# Reading a minibinder interface, side chain by side chain

Our target is a DUF35 domain-containing protein from Streptomyces.

Target sequence: MGSGNTWWAGPSGKTEGREALLRMMRRGGEHAEPALVVCRWCGADEFEVVARECFCVGCCLPLGVPNGWEDGFPGQFPWRLEPTAAPLPPATPGPRIRREEVCWCPGGHGVFETAVAYALEDGRVRGLTVGLRCPEDGTMHLYIDDARVVPVPS

Starting minibinder sequence: RLYFKKFENLKPGISVYVALRDDKVNVIVFDNGEPSIFRFPSEDSENIVVVDDDIIKIEYEFEIEDDEPYLKSVKIELLR

Folding the sequences together gives this model.
Amino acid sequence: MGSGNTWWAGPSGKTEGREALLRMMRRGGEHAEPALVVCRWCGADEFEVVARECFCVGCCLPLGVPNGWEDGFPGQFPWRLEPTAAPLPPATPGPRIRREEVCWCPGGHGVFETAVAYALEDGRVRGLTVGLRCPEDGTMHLYIDDARVVPVPS
Amino acid sequence: RLYFKKFENLKPGISVYVALRDDKVNVIVFDNGEPSIFRFPSEDSENIVVVDDDIIKIEYEFEIEDDEPYLKSVKIELLR
Repeated sequence: MGSGNTWWAGPSGKTEGREALLRMMRRGGEHAEPALVVCRWCGADEFEVVARECFCVGCCLPLGVPNGWEDGFPGQFPWRLEPTAAPLPPATPGPRIRREEVCWCPGGHGVFETAVAYALEDGRVRGLTVGLRCPEDGTMHLYIDDARVVPVPS
Repeated sequence: RLYFKKFENLKPGISVYVALRDDKVNVIVFDNGEPSIFRFPSEDSENIVVVDDDIIKIEYEFEIEDDEPYLKSVKIELLR
């Protein structure tokens, strides 16, 4: 219901729409600039988004959103996400994916261009924002809105 | 529909995702952040993958509920 379920109209043009997504995610100050994601394995730039994770449509490579990855930020993997002002999207434990855990735009599309922005403190990730843009209709969503990144004891 | 399970730190630097999509089982092995992707038919119940010197056995079982397959169980074992 709140900001976690809000979709904004955006430009239908690809270049303008991607710029609008990045602008929506820009927080200023000490935050790193948001950046569009391209799959490092196959080069695809669209993702299926399920239970807080983003999977490349071309090869199924996950981005590592809920837990990070070893080579991204040394010493911070694995992490977990905690909400701040906005709730996290649903990721219910269980043997199957529930409908509310699959991300769909209001037009019924389930494939997104994806951007990430980190909040950094002394070179360490302390916050994570994930933004989505539907390439079919240009609508945009803050899927994860400045979630706190916390370490998981190894 | 995509179903997945993640296994972190099977040993230092080794993590695995097992993901069902489009009736294929996708095994993604991260070796110190470097991914390797293996795909198997969903009819298999186990497979072995080798990344560098590591031998990883993956056992999986699918079940259909409401006409959709999902991963009922996944077991991963580092053999060497």

Every structure and every effect on binding we discuss is a computer prediction, not a laboratory measurement.

## 1. Phe4Leu and Ile37Leu

We begin with two hydrophobic binder residues, each becoming leucine. Phe4 rests against the target's Ala51 and Phe55, and Ile37 against its Trp41, Cys59 and Leu61.

In this candidate, the predicted bond with the target is far weaker than in the starting design. Leu4 only grazes the target's Pro95 and Ile97, Leu37 keeps just Cys59, and binder Tyr17 loses its hydrogen bond to target Glu53. Both side chains are still greasy, so shape probably matters here.

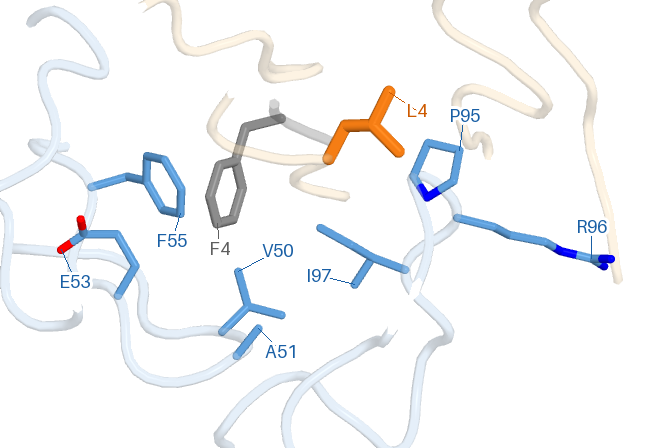
Phe4Leu near target Ala51, Phe55, Pro95 and Ile97, with the old side chain gray, the new one orange and target residues blue. Only one of the repeated predictions is pictured each time, with dashes for its possible hydrogen bonds; some don't hold up in repeat predictions, and the text doesn't count them.

## 2. Asn26Ser and Ile28Arg

Next, the binder's third strand, where Asn26 touches target Cys60 and Ile28 touches target Pro62.

This candidate is predicted to be a far weaker binder than the starting design. It finds no reliable position on the target. A long, charged arginine plausibly suits a proline ring poorly, though shortening residue 26 could also contribute.

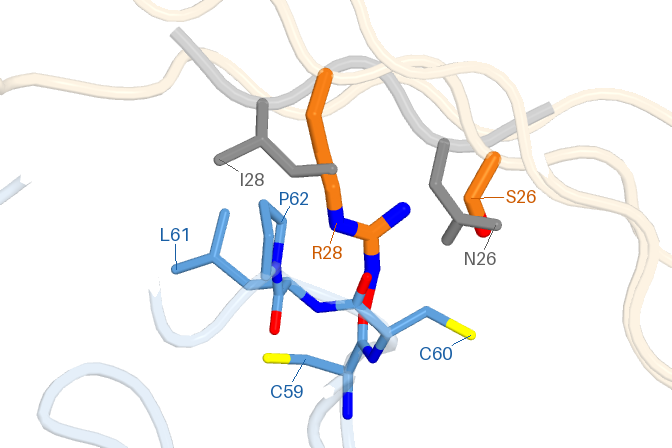
Ile28Arg and Asn26Ser beside target Cys60, Leu61 and Pro62.

## 3. Arg1Glu and Pro35Lys

Binder Arg1 brushes the target's Ile97 and Val102, while Pro35 nestles against its Arg40, Trp41 and Leu61.

We examine predicted binding, and the result is a large loss. The placement is too uncertain to read contacts. Lysine would bring a positive charge beside the target's Arg40, but we cannot separate that from the charge reversal at position 1.

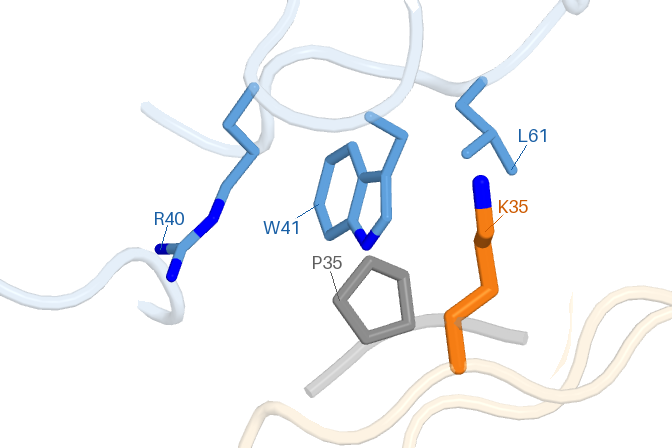
Pro35Lys with target Arg40, Trp41 and Leu61.

## 4. Glu8Asp and Asn9Gly

Here two binder side chains shrink. Glu8 hydrogen-bonds to target Asn67, and Asn9 lightly touches target Pro78.

The modelled bond is about as strong as in the starting design, which we keep. Asp8 now only skims Asn67, and Gly9 has no lasting contact. Apparently that hydrogen bond contributes little.

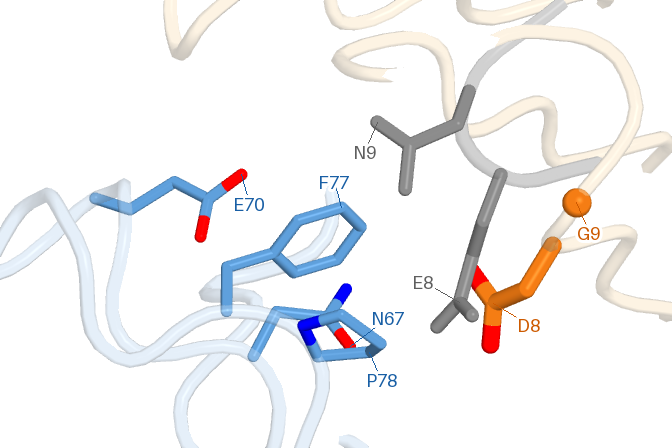
Glu8Asp and Asn9Gly near target Asn67, Phe77 and Pro78.

## 5. Arg21Pro and Pro35Tyr

Look at how much binder Arg21 does. It forms a salt bridge with target Glu48, hydrogen-bonds to the backbone of Cys56 and Val57, and lies against Val57 and Cys60. Its partner in this candidate, binder Pro35, sits against the target's Arg40, Trp41 and Leu61.

We get a much weaker predicted binder, with no dependable docking. Proline cannot supply arginine's charge or hydrogen bonds and tends to disrupt strands, while tyrosine may fit poorly where a compact ring sat.

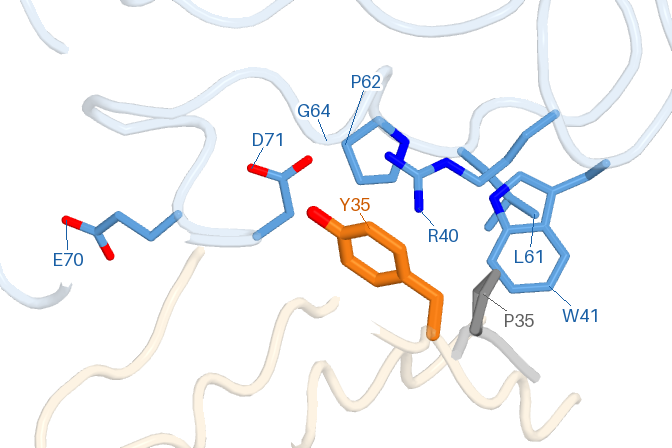
Pro35Tyr among target Arg40, Trp41, Leu61 and Pro62.

## 6. Leu2Phe and Arg21His

Binder Leu2, which leans on target Phe55, becomes aromatic, and histidine replaces the arginine that reaches target Glu48.

For predicted binding, the result is a steep loss, and the complex is poorly defined. Histidine is shorter and mostly uncharged, so it probably cannot engage both the glutamate and the neighboring backbone. The phenylalanine's share is unknown.

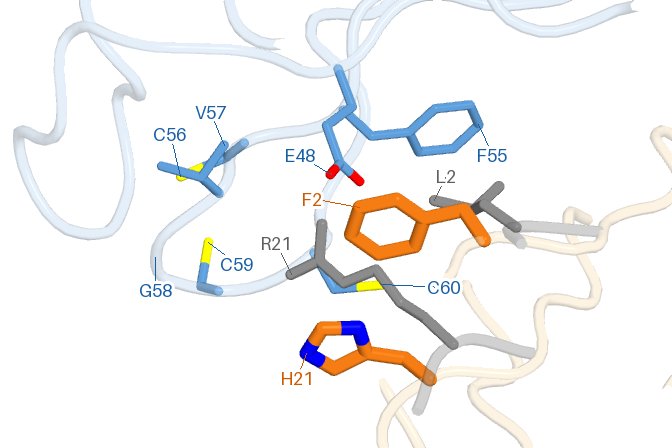
Arg21His and Leu2Phe with target Glu48, Phe55, Cys56 and Val57.

## 7. Leu2Phe and Arg21Asn

We have the same substitution beside target Phe55, now with asparagine replacing the binder's salt-bridging Arg21.

The computed bond is again far weaker than in the starting design, with no trustworthy arrangement. Asparagine can donate hydrogen bonds, but likely lacks the reach and charge needed. Since both candidates carry Phe2, we cannot rule that out as a cause.

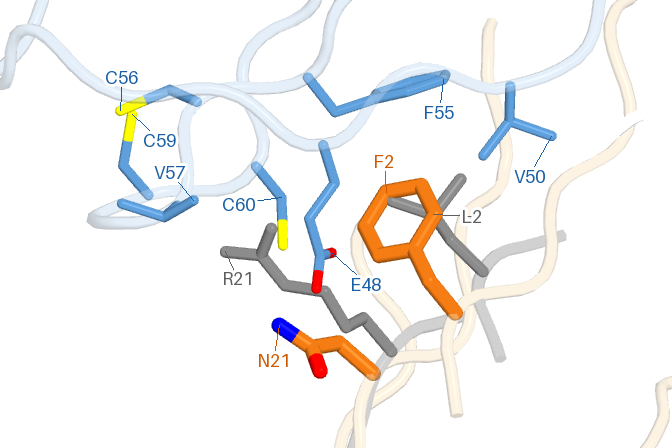
Arg21Asn and Leu2Phe with target Glu48, Phe55, Val57 and Cys60.

## 8. Arg1Trp and Arg21Asp

Two binder arginines change together: Arg1, at the fringe near target Ile97 and Val102, and Arg21, paired with target Glu48.

This candidate is expected to be a far weaker binder, and the model cannot place it with confidence. Aspartate would offer a negative charge to a glutamate and backbone carbonyls, which could explain the loss whatever the tryptophan does.

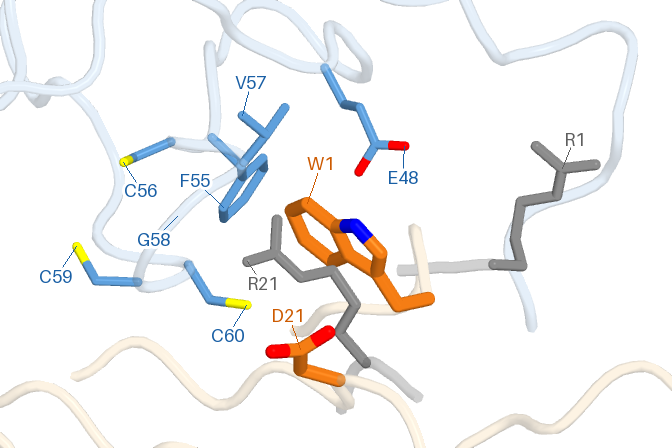
Arg21Asp and Arg1Trp, shown with target Glu48, Cys56, Val57 and Cys60.

## 9. Arg1His and Ser15Asn

Both binder residues make only glancing contact, Arg1 with the target's Ile97 and Val102, and Ser15 with its Phe77.

Predicted binding shows a gain over the starting design, so we carry both substitutions forward. His1 settles against target Trp104, while Asn15 still just brushes Phe77. The meeting of two aromatic rings is a plausible reason, although neither substitution appears alone.

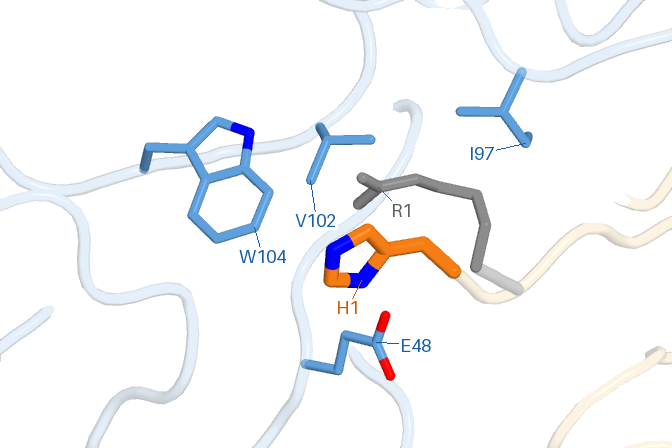
Arg1His near target Ile97, Val102 and Trp104.

## 10. Asp31Lys and Ile37Val

Binder Asp31 has no regular partner on the target, whereas Ile37 spans the target's Trp41, Cys59 and Leu61.

Here the predicted bond is weaker than in the best design so far. Lys31 stays unengaged, and Val37 keeps only Trp41. The surroundings shift too: binder Ile28 moves from target Pro62 to Cys60, and binder Phe4 and Tyr17 stop pressing against target Glu53. Valine may simply underfill its patch, though the charge reversal could also matter.

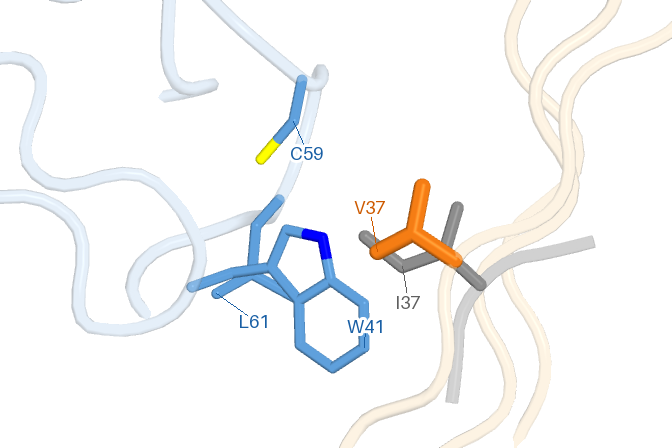
Ile37Val with target Trp41, Cys59 and Leu61.

## 11. Arg21Gln and Leu71Lys

Glutamine replaces binder Arg21, the partner of target Glu48 and the Cys56–Val57 backbone. Lysine replaces binder Leu71, which grazes target Pro95.

As a variant of the best design so far, this is a far weaker predicted binder, with no settled position. Glutamine is longer than asparagine but still neutral, so the missing salt bridge remains a suspect. A charge beside Pro95 may add to the cost.

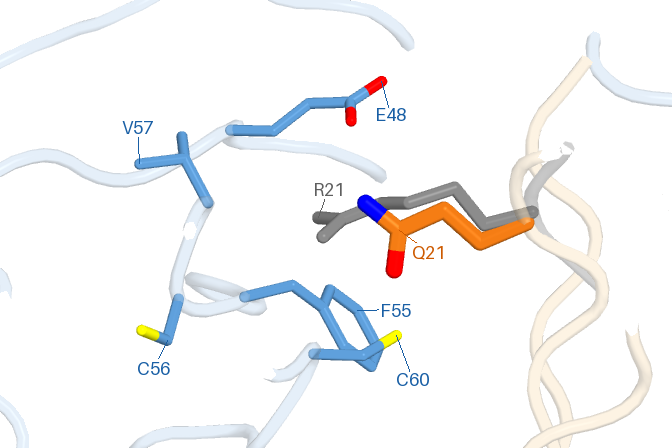
Arg21Gln, with the candidate laid onto the earlier design's pose, near target Glu48, Cys56, Val57 and Cys60.

## 12. Pro35Ala and Ile37Gly

Now we trim the binder's fourth strand, where Pro35 and Ile37 share the target's Trp41 and Leu61 and reach Arg40 and Cys59, respectively.

The result for predicted binding is a large loss, and no clear complex emerges. The substitutions remove much of the nonpolar surface covering this patch, and glycine may also loosen the strand.

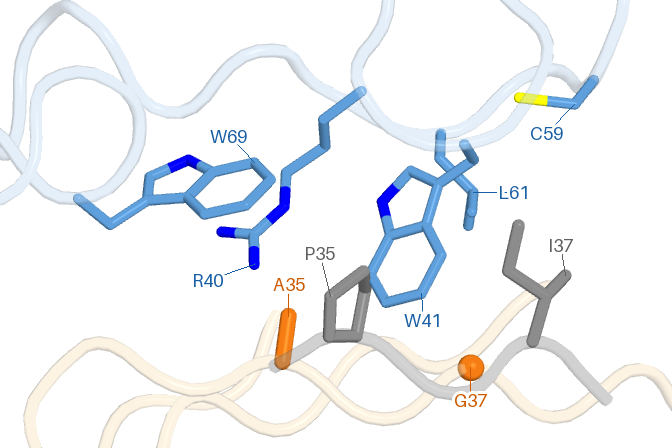
Pro35Ala and Ile37Gly facing target Arg40, Trp41, Cys59 and Leu61.

## 13. Phe30Met and Asp31Tyr

Binder Phe30 lies against the target's Leu61, Pro62 and Trp69. Next door, Asp31 makes no consistent contact.

The modelled bond is much weaker than in the best design so far. Met30 merely skims target Arg40 and Leu61, and Tyr31 finds no partner. Binder Phe4 also loses target Ala51, and binder Tyr17 no longer rests on target Glu53 and Phe55. Perhaps the flat ring at position 30 helps seat the whole sheet.

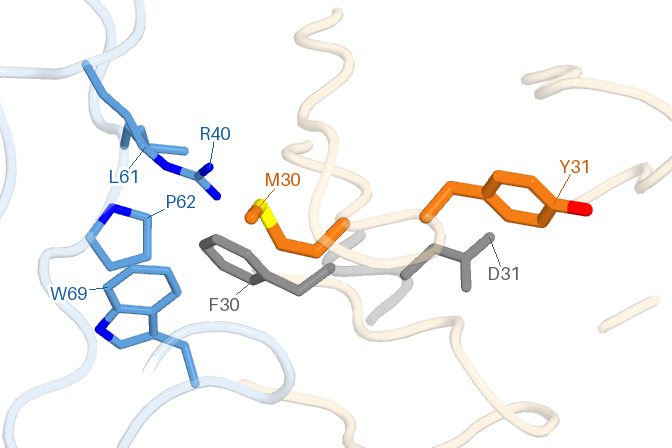
Phe30Met and Asp31Tyr near target Arg40, Leu61, Pro62 and Trp69.

## 14. Tyr3Gln and Leu71Phe

These two face the same target loop. Binder Tyr3 contacts Arg96 and Ile97, and binder Leu71 just reaches Pro95.

This candidate is a stronger predicted binder and becomes the best design so far. Gln3 stays against Ile97 and adds a hydrogen bond to its backbone, while Phe71 makes fuller contact with Pro95. Amides pair well with exposed backbone, and aromatic rings with proline, so either or both could account for the gain.

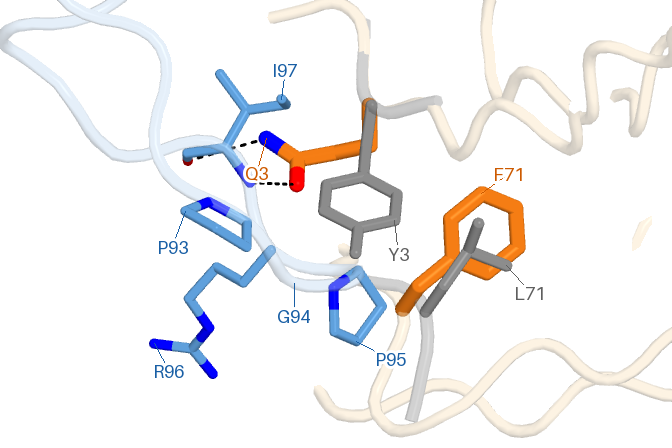
Tyr3Gln and Leu71Phe along target Pro95, Arg96 and Ile97.

## 15. Glu8Asp and Ser36Thr

In the current design, binder Glu8 only brushes the target's Trp69 and Pro78, and Ser36 its Trp41.

Predicted binding comes out roughly level with the best design so far, and neither substitution is kept. Asp8 drops out of contact, Thr36 stays marginal, and binder Asn15 closes in on target Phe77. As in candidate 4, shortening residue 8 seems to cost little.

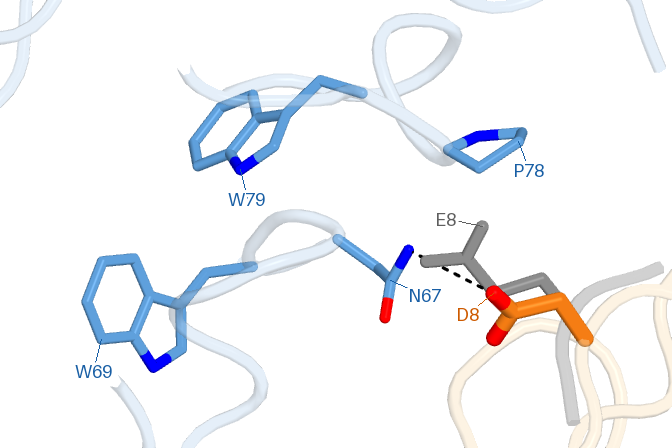
Glu8Asp near target Asn67, Trp69 and Pro78.

## 16. Tyr17Trp and Arg21Met

Binder Tyr17 hydrogen-bonds to target Glu53 and fits among Phe55, Pro62 and Trp69. Along the same strand, Arg21 holds target Glu48 and the nearby backbone.

In this candidate, the expected bond is far weaker, and the docking is unreliable. Tryptophan adds bulk and lacks the hydroxyl, while methionine offers a long chain without charge or hydrogen-bond donors. Either could be responsible.

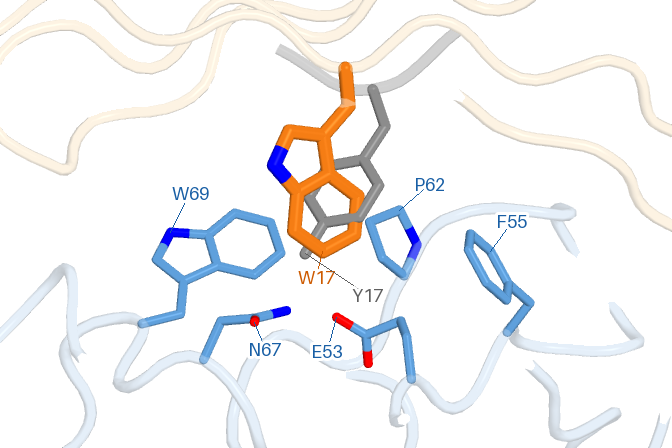
Tyr17Trp among target Glu53, Phe55, Pro62 and Trp69.

## 17. Phe4Arg and Asn26Met

Binder Phe4 now sits among the target's Val50, Ala51, Phe55 and Ile97, and Asn26 touches its Cys60.

We get a far weaker predicted binder that the model cannot position reliably. Burying a charge in that hydrophobic pocket is likely costly. Together with the leucine in candidate 1, this suggests a preference for the ring, though methionine's effect remains unresolved.

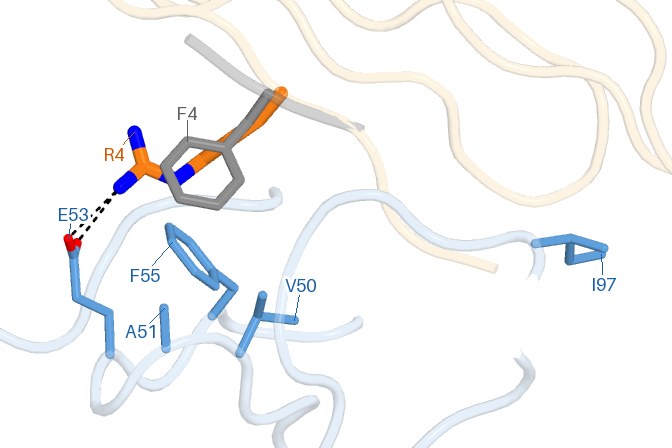
Phe4Arg with target Val50, Ala51, Phe55 and Ile97.

## 18. Glu34Pro and Glu63Ile

Each of these binder glutamates grazes a target arginine: Glu34 is near Arg40, and Glu63 near Arg96.

Predicted binding falls far below the best design so far. Neither new residue holds a contact. Binder Arg39 now rests against target Cys59, but hydrogen bonds from binder Lys6 to target Asn67 and from the binder's Gly33 backbone to target Arg40 disappear. Such faint original contacts hardly explain the loss; proline may distort the backbone, or the negative charges may help at a distance.

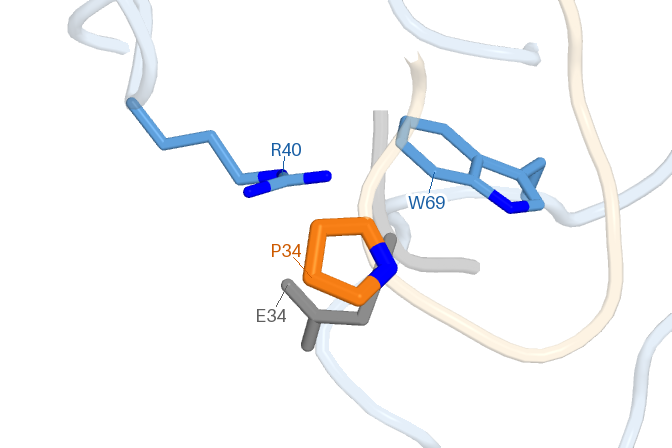
Glu34Pro near target Arg40 and Trp69.

## 19. Pro35Asn and Ile37Met

We return to binder Pro35, against the target's Arg40, Trp41 and Leu61, and Ile37, against its Trp41, Cys59 and Leu61.

The predicted bond is much weaker than in the best design so far. Met37 preserves isoleucine's contacts, but Asn35 keeps only Leu61. The binder's Gly33 loses its hydrogen bond to target Arg40, and its Tyr17 stops pressing against target Glu53. That points toward the missing proline, without clearing methionine.

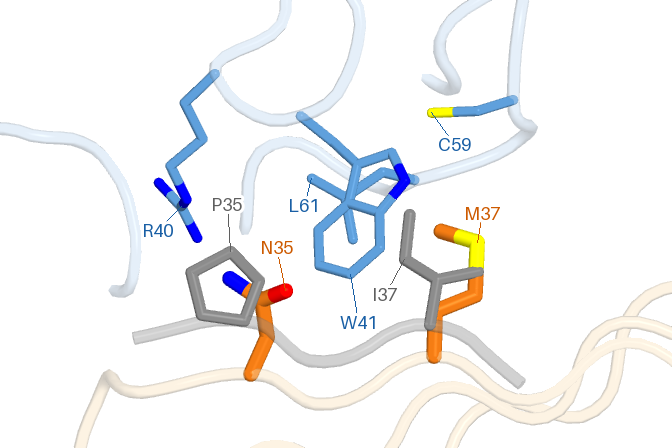
Ile37Met and Pro35Asn with target Arg40, Trp41, Cys59 and Leu61.

## What this target wants

The best design overall is candidate 14, carrying Arg1His, Tyr3Gln, Ser15Asn and Leu71Phe. It is predicted to bind far better than the starting design, with a confidently modelled interface.

Final sequence: HLQFKKFENLKPGINVYVALRDDKVNVIVFDNGEPSIFRFPSEDSENIVVVDDDIIKIEYEFEIEDDEPYFKSVKIELLR

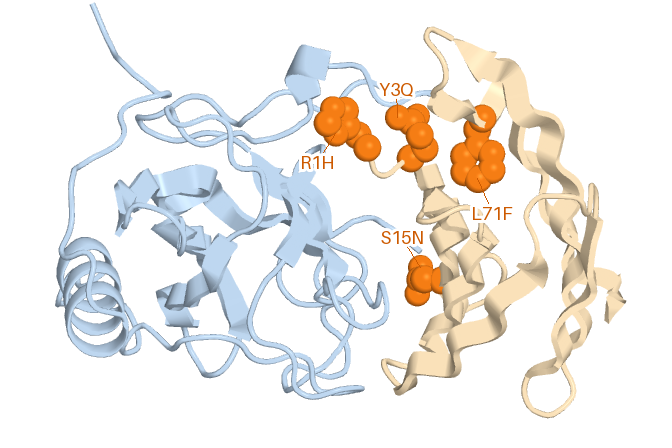
The whole final complex, with the target pale blue, the binder pale orange and side chains that differ from the start as orange spheres.

Because substitutions come in pairs, our lessons about single positions are inferences. The predictions favor arginine at binder position 21, with the charge and reach to engage target Glu48 and the Cys56–Val57 backbone. They favor aromatic rings at the center: Phe4 in the pocket beside target Phe55, Tyr17 offering its hydroxyl to target Glu53, and Phe30 against target Leu61, Pro62 and Trp69. They also favor compact, nonpolar Pro35 and Ile37 over the target's Trp41 and Leu61, and Ile28 against its Pro62.

The predicted gains come from the rim. They pair His1, which lies against target Val102 in the final model, with Asn15, now against target Trp69. They also pair Gln3, bonded to the target's Ile97 backbone, with Phe71 on its Pro95. Binder positions 8, 9 and 36 appear to tolerate the small changes tried.

What the predictions disfavor is replacing Arg21, putting charges against the hydrophobic patches, removing Glu34 and Glu63 together, and reshaping the central side chains, even when the replacement is another hydrophobic residue.